Mutating a helical minibinder against a Bacteroides DUF5640 protein

Our target was a DUF5640 domain-containing protein from Bacteroides thetaiotaomicron: MSNSIGGCSSDDDDWMDLDSKHLVGTWSTGTEGTHKYLKFENDGTGYYALLNGASFLTNYLFTYEISGDNINIEITYSDDGNKLKGQKKVWECLFSKDILKIKNGSEDGTYKRVE

The starting binder was this 90-residue minibinder: DLEELIKAFKKVLKRLMAVLKALSNDDDDDDELLDILEDLVEELEELYRKIRRKSKDSKNEKVRQVIFEYFLMKELVREFRRRRRRRRRR

Computed backbone of the complex, before any changes:
């Protein structure tokens, strides 16, 4: 078996490989209570917001790179005086057309594509 | 000049989110808060348009954040109006 076959060990029946074309867009865990939003841009930048109801709790910009089943990010700006700038995170994911599961970190959750 | 517009945008956004939170916690419609919400939405939209016209640097992080915050505000207001319409039909 070649290295080209062994690149991914995810469950092929329900999930697909991460790919930047399908990742681009806006994703949300919901609209009530504590809820989260992610936006991925096609230029390798993105946005994250954590809200409680209508209150922003955390809000930052990042750059990202896909590595296997992971999204590697670096925070580039936060409006709290850039206290988050420079932080790096690795999000371990399960991915499909309309579902993005982030399995770890404070940004964890099941995100659905926003229309 | 752009910095002043961004400061104004953030100030109006903060007020708008506070009004939206107050309306969401109260099951009865408050006509004055509803009027204030509409005024703030219009003011924020005007500030957003001015920021977009003056932004010549696509790498400006504050402008990128304004764009994201404006989009989220629109989504939250749209959802509030949907839920309010459902309540009124009862």
């Amino acid at each position: 078996m070649s290295n080209s076959i062994g690149g991914c060990s995810s469950d092929d029946d329900d999930w697909m490989d991460l790919d930047s074309k399908h990742l681009v867009g806006t994703w949300s865990t919901g609209t009530e209570g504590t809820h989260k939003y992610l936006k991925f841009e096609n230029d390798g930048t993105g946005y994250y917001a954590l809200l409680n109801g209508a209150s922003f709790l955390t809000n930052y910009l990042f750059t990202y790179e896909i590595s296997g089943d992971n999204i590697n990010i670096e925070i580039t700006y936060s409006d709290d005086g850039n206290k988050l700038k420079g932080q790096k995170k690795v999000w371990e994911c399960l991915f499909s057309k309309d579902i993005l599961k982030i399995k770890n970190g404070s940004e964890d959750g099941t995100y659905k594509r926003v229309e | 000049d752009l910095e002043e517009l961004i400061k104004a945008f953030k100030k109006v956004l903060k007020r708008l989110m506070a009004v939206l939170k107050a309306l969401s916690n109260d099951d009865d419609d408050d006509d004055e808060l509803l009027d204030i919400l509409e005024d703030l939405v219009e003011e924020l939209e005007e500030l957003y348009r001015k920021i977009r016209r003056k932004s010549k640097d696509s790498k400006n992080e504050k402008v990128r954040q304004v764009i994201f915050e404006y989009f989220l505000m629109k989504e939250l207001v749209r959802e509030f109006r949907r839920r309010r319409r459902r309540r009124r039909r009862r």

The site was a stretch of target strands displaying Tyr37, Tyr47, Phe56, Leu61 and Tyr77, bordered by loops carrying the acidic Glu32, Asp43 and Asp79. The binder laid its third helix across it, helped by its first. All structures and binding outcomes here were computed from models, and none was measured. Each step mutated the current lead, initially the starting design.

We began with L76K, at a third-helix leucine that grazed the target's His35, Tyr37, Leu51 and Gly53. The predicted verdict was sharply reduced binding. No reliable binding arrangement emerged, perhaps because a charge was unwelcome beside this largely nonpolar patch.

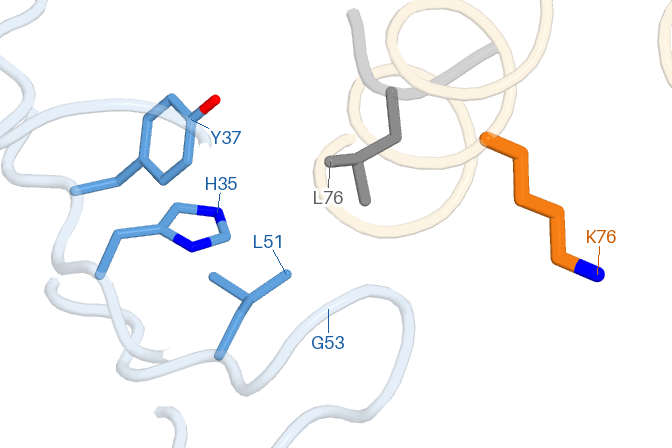
L76K near target His35, Tyr37, Leu51 and Gly53, with the old side chain gray, the new one orange and target residues blue. Only one of the repeated predictions is pictured each time, with dashes for its possible hydrogen bonds; the description keeps to bonds found in a majority of the models.

Next came K10R and Q65H. The binder's first-helix Lys10 formed a salt bridge with target Asp79, while its third-helix Gln65 lay against target Leu61, Tyr77 and Asp79. The variant was predicted to associate about as readily as the current lead, which stayed. Arginine kept the bridge, and histidine added a hydrogen bond to target Asn59, without evident benefit.

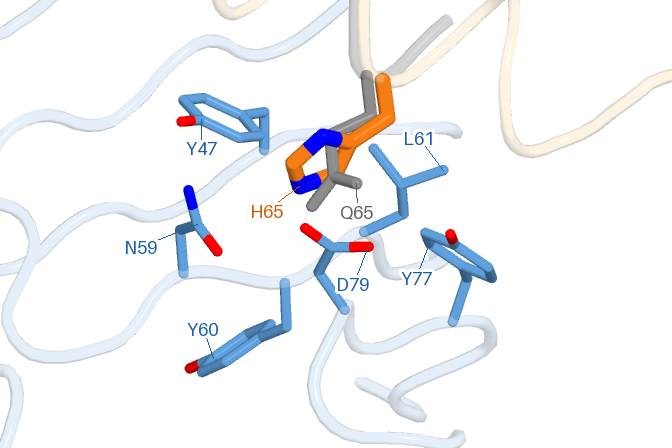
Q65H among target Asn59, Leu61, Tyr77 and Asp79.

E61V and F68W both altered the third helix. The glutamate had touched target Leu61, Thr76 and Tyr77, and the phenylalanine sat among target Tyr37, Lys39, Tyr47, Tyr48 and Ala49. With both mutations, engagement was expected to be severely impaired. The binder could not be placed with confidence. Tryptophan may have been too bulky, though this step could not separate the two.

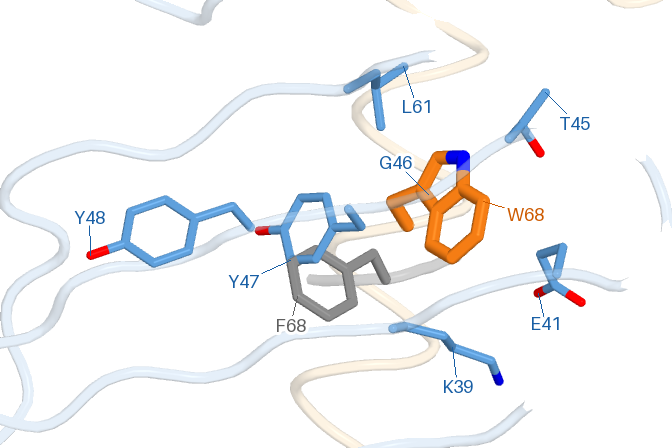
F68W beside target Lys39, Glu41, Tyr47 and Leu61.

R64W replaced a third-helix arginine that paired with target Asp43 and rested on target Thr45 and Tyr47. The computed call was a heavy loss. There was no dependable pose; plausibly, a rigid indole suited this polar edge less than a flexible, charged chain.

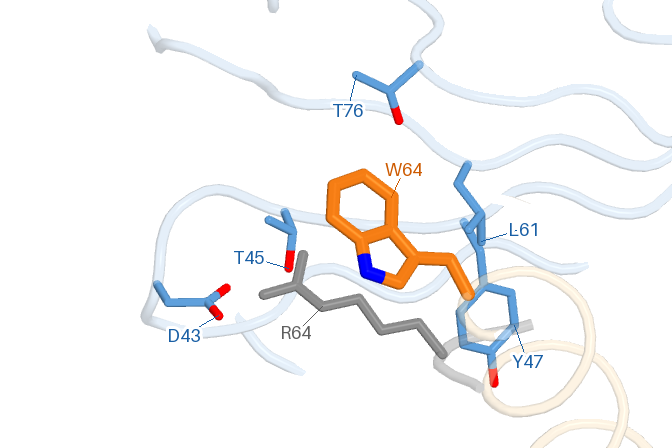
R64W near target Asp43, Thr45 and Tyr47.

Then came F68I, L76M and R83A, changing the ring on target Tyr47, the leucine near target Leu51, and a third-helix arginine salt-bridged to target Glu32. Against the current lead, they greatly lowered predicted affinity. The complex became uncertain, and losing either the ring or the bridge could have been responsible.

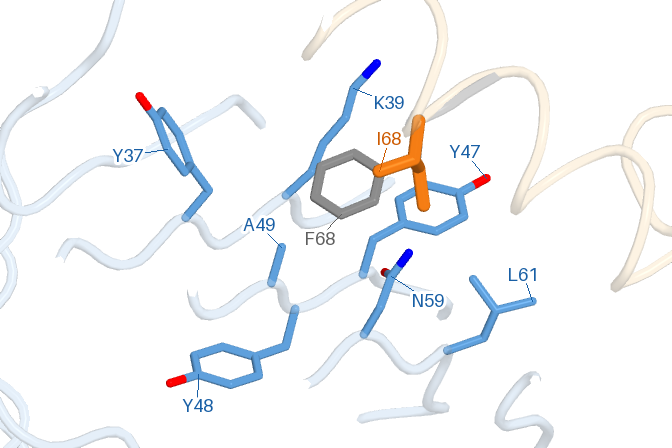
F68I laid onto the earlier design's pose, near target Tyr37, Lys39 and Tyr47.

Consider R64W again, now with E69I and F71T on the same helix. The arginine had bridged to target Asp43, the glutamate hydrogen-bonded to target Asn59 near Asp79, and the phenylalanine touched target Thr26. Modelled binding worsened greatly, with no settled placement. R64W had done that alone, so we learned little about its companions.

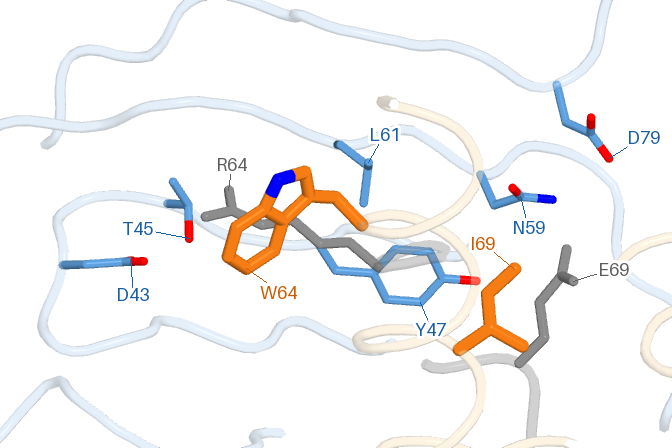
R64W and E69I with target Asp43, Tyr47, Asn59 and Asp79.

K10L changed the lysine paired with target Asp79. The verdict was much weaker predicted binding, without a trustworthy pose. Since arginine had been tolerated here, the positive charge probably mattered.

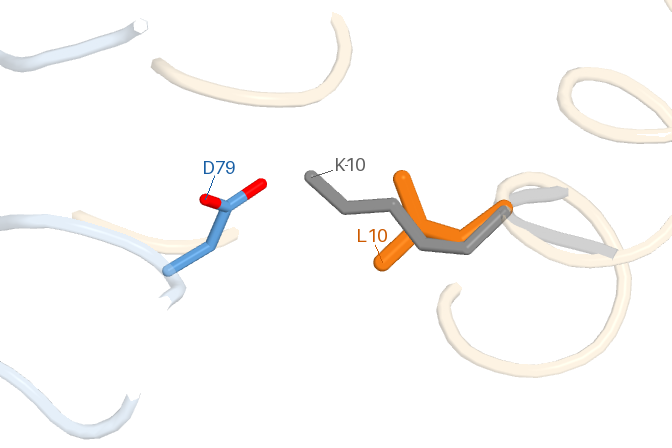
K10L laid onto the earlier design's pose, opposite target Asp79.

R64Y, L72F and E79K ran along the third helix. The arginine had reached target Asp43, the leucine nestled against target Tyr37 and Phe56, and the glutamate just brushed target Thr31. This variant was predicted to associate far less readily. Its position on the target was unresolved, so no contacts could explain the result.

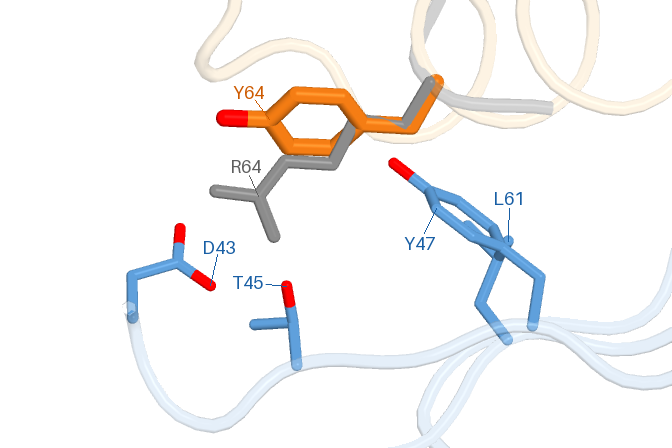
R64Y laid onto the earlier design's pose, near target Asp43, Thr45 and Tyr47.

D27P altered a binder loop residue with no lasting target contact. Engagement was expected to be preserved, and the current lead stayed. Proline made no steady contact either, which probably explained the indifference.

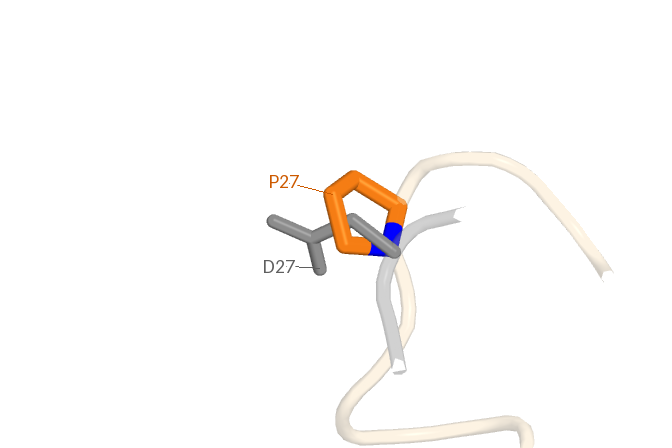
D27P, with no target residue close enough to draw.

We then had M17R, K62E and F71L. The first-helix methionine had covered target Ala54 and Phe56, the third-helix lysine leaned on target Tyr77, and the phenylalanine met target Thr26. The computed call was a large loss, with no convincing complex. Putting charge against a nonpolar patch was one possible cause among several.

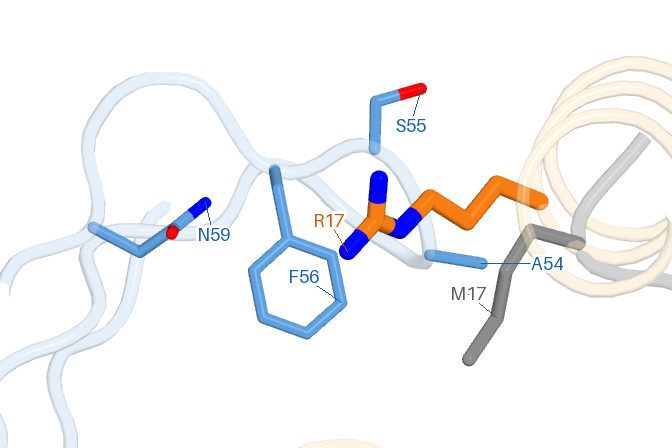
M17R beside target Ala54, Ser55 and Phe56.

E61V, K62R and Q65H changed residues that all touched target Tyr77. They kept predicted affinity near baseline and were not carried forward. Each replacement still met that tyrosine, and histidine again hydrogen-bonded to target Asn59. Valine's acceptability here cast suspicion on F68W in their earlier pairing.

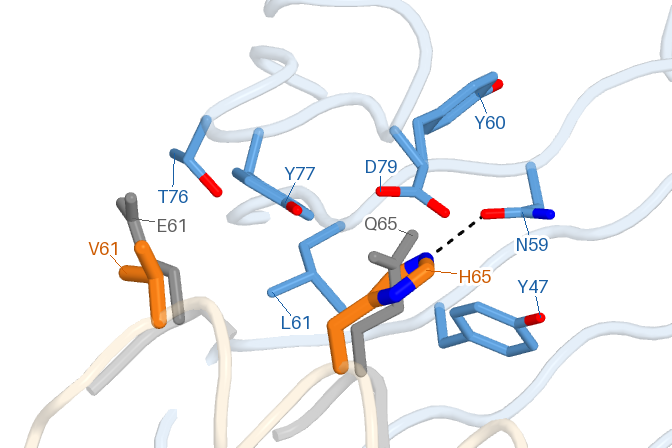
Q65H and E61V with target Asn59, Leu61, Tyr77 and Asp79.

Take Q65R, at the glutamine lying against target Leu61, Tyr77 and Asp79. It worsened modelled binding and left the pose in doubt. Despite the nearby acid, arginine may have been too long for a space that accepted glutamine and histidine.

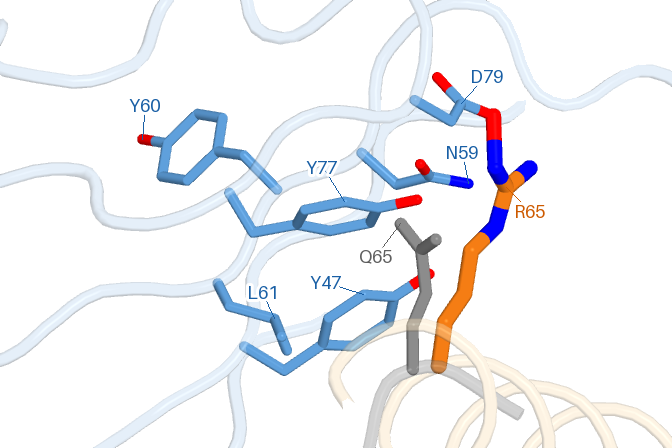
Q65R among target Asn59, Leu61, Tyr77 and Asp79.

E75H replaced a third-helix glutamate that scarcely reached target Val114. The predicted verdict was greatly improved binding, and this became the current lead. Histidine settled against target Thr31, Tyr37 and Val114, while binder Phe68 picked up target Glu41, Gly46 and Leu61. Similar Phe68 contacts had appeared in neutral steps, so the likelier explanation was that a mostly uncharged ring suited this patch better than a carboxylate.

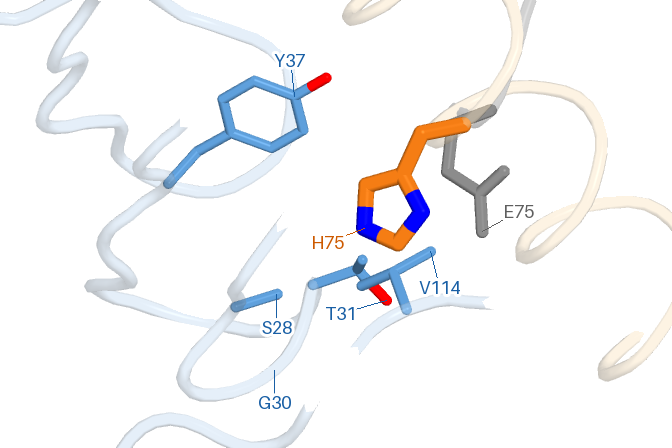
E75H near target Thr31, Tyr37 and Val114.

On that background came K62E, F68L and L76R. The lysine touched target Tyr77, the phenylalanine lay among target Lys39, Tyr47 and their neighbours, and the leucine now met target Thr31. Engagement was expected to be badly impaired. No reliable pose remained, and each mutation was suspect, since all these positions had featured in earlier losses.

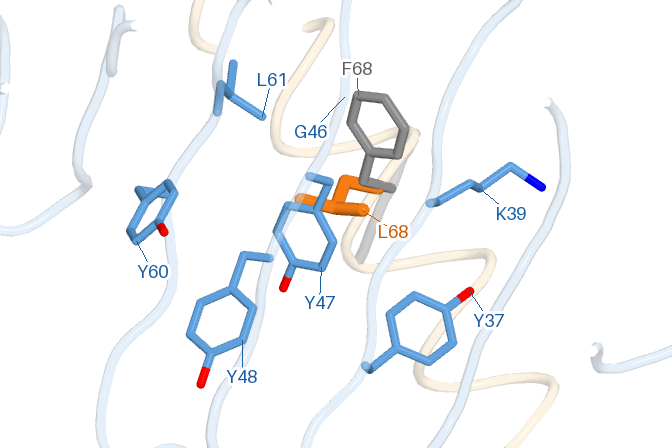
F68L laid onto the earlier design's pose, near target Lys39, Tyr47 and Leu61.

E61P and E69M replaced one glutamate resting on target Tyr77 and another lying close to target Asp79. The computed call was a gain, and both joined the current lead. Proline kept the tyrosine contact, while methionine reached target Phe56, as did binder Leu13. Binder Gln65 gained a hydrogen bond to target Asp79, although binder Arg64 lost its bridge to target Asp43. Trading charge repulsion for nonpolar packing plausibly helped, but neither mutation was tested alone.

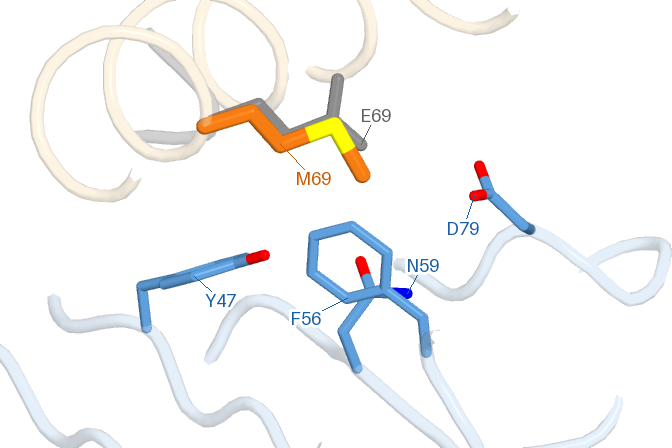
E69M with target Tyr47, Phe56, Asn59 and Asp79.

Next were K14I, M17L and F68W. The first-helix lysine had no stable target partner, the methionine covered target Ala54 and Phe56, and the phenylalanine met target Lys39, Glu41, Gly46, Tyr47 and Leu61. Predicted affinity fell far below the current lead's. Isoleucine made no steady contact and leucine kept methionine's partners, but tryptophan lost target Gly46 and Leu61, again suggesting a poor fit for the larger ring.

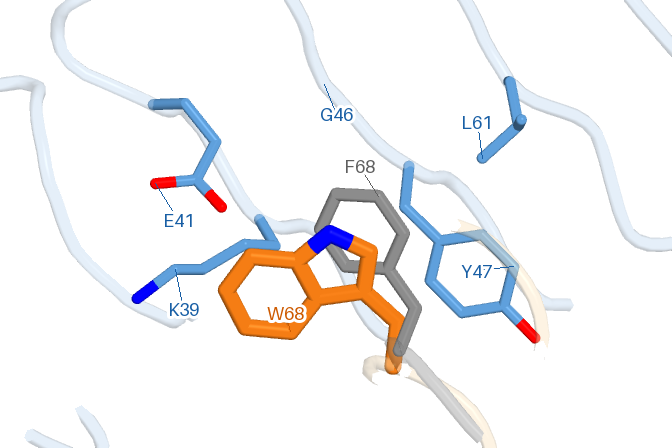
F68W beside target Lys39, Glu41, Gly46, Tyr47 and Leu61.

Consider R64Y with L72F. The arginine was by then hydrogen-bonded to target Thr45, and the leucine sat among target Tyr37, Leu51 and Phe56. Modelled binding became much worse. The binder shifted, its new tyrosine hydrogen-bonding to target Glu41 and its new phenylalanine moving to target Thr31, His35, Gly53 and Ala54. The first helix lost its hold on target Asp79 and Phe56. Apparently one or both rings could not fit the previous arrangement.

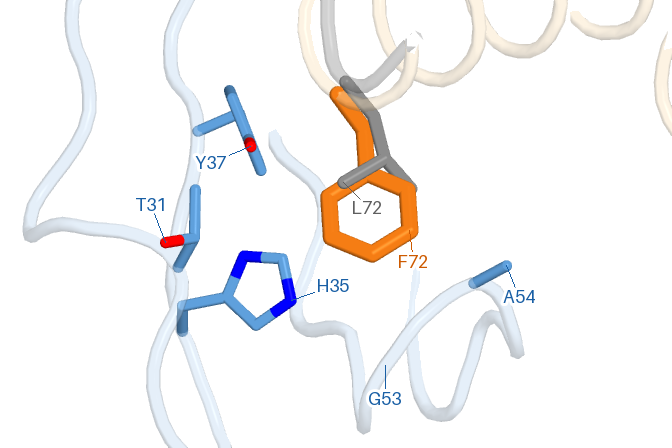
L72F near target Thr31, His35, Gly53 and Ala54, with the old binder laid onto the new pose.

K62M, F68Q and L72Y changed the lysine on target Tyr77, the ring by target Tyr47, and that same leucine. The verdict was strongly reduced predicted binding. Methionine kept its tyrosine contact, glutamine hydrogen-bonded to target Glu41, and the new tyrosine to target His35. Glutamine, however, gave up packing against target Lys39, Gly46 and Leu61. Hydrogen bonds must compete with water, and these probably could not repay that loss.

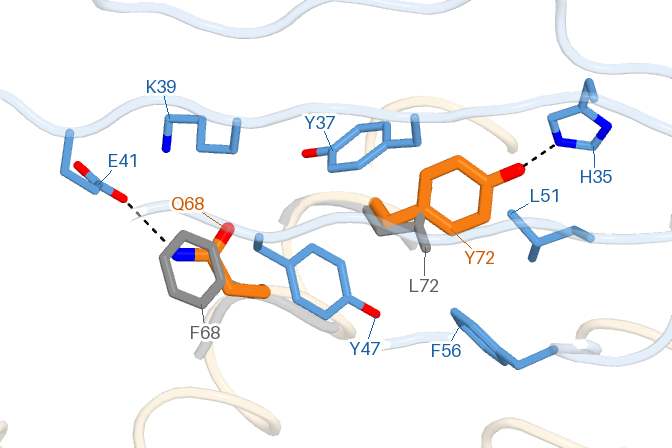
F68Q and L72Y with target His35, Tyr37, Glu41 and Tyr47.

Then came M17A, K62P and Q65N. The methionine had touched target Ala54 and Phe56, the lysine target Tyr77, and the glutamine hydrogen-bonded to target Asn59 and Asp79. The variant was predicted to associate more readily and became the current lead. Alanine met target Ala54 and Ser55, proline stayed on target Tyr77, and asparagine kept the bond to target Asn59. Binder Met73 and Leu76 reached target Ala54 and His35, respectively. Smaller side chains may have let the helices settle closer, though the credit belonged to the group.

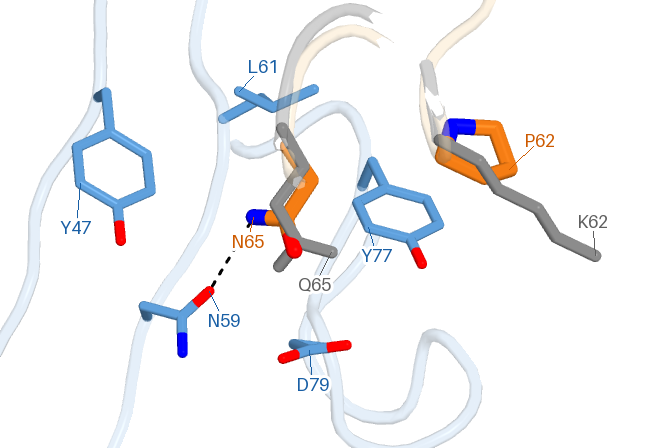
Q65N and K62P with target Asn59, Tyr77 and Asp79.

That variant was the best overall, predicted to bind far better than the start. It carried M17A, E61P, K62P, Q65N, E69M and E75H: DLEELIKAFKKVLKRLAAVLKALSNDDDDDDELLDILEDLVEELEELYRKIRRKSKDSKNPPVRNVIFMYFLMKHLVREFRRRRRRRRRR

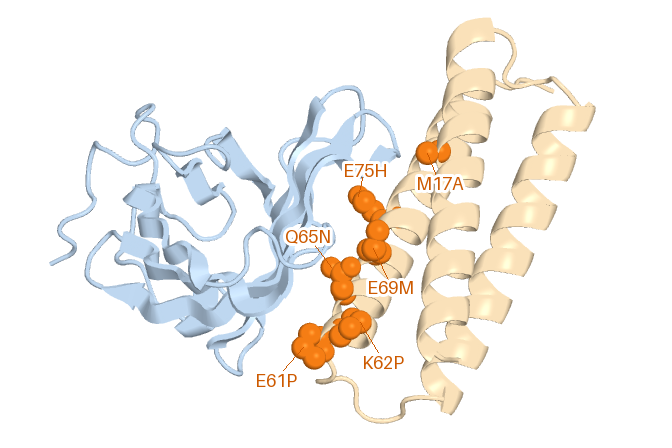
The whole final complex, with the target pale blue, the binder pale orange and side chains that differ from the start as orange spheres.

So what did this target want? The predictions favored a nonpolar centre on the binder's third helix: Phe68 against target Lys39, Glu41, Tyr47 and Leu61, Leu72 against target Tyr37, Leu51 and Phe56, and Met69 also on that phenylalanine. They favored histidine over glutamate at binder position 75, beside target Thr31, the only gain traced to a single mutation. Compact binder residues did well in combination: Ala17 by target Ala54, Pro61 and Pro62 on target Tyr77, and Asn65 bonded to target Asn59. Around the rim, they favored a positive charge at binder position 10 facing target Asp79, and the best design retained Arg64 by target Thr45 and Arg83 by target Glu32.

The predictions argued against leucine at binder position 10, tryptophan at 64, arginine at 65 and lysine at 76, each tested alone. Every variant that replaced the binder's Phe68 or Leu72 also fared far worse, always alongside other mutations, so the safest reading was to preserve the size and shape of both.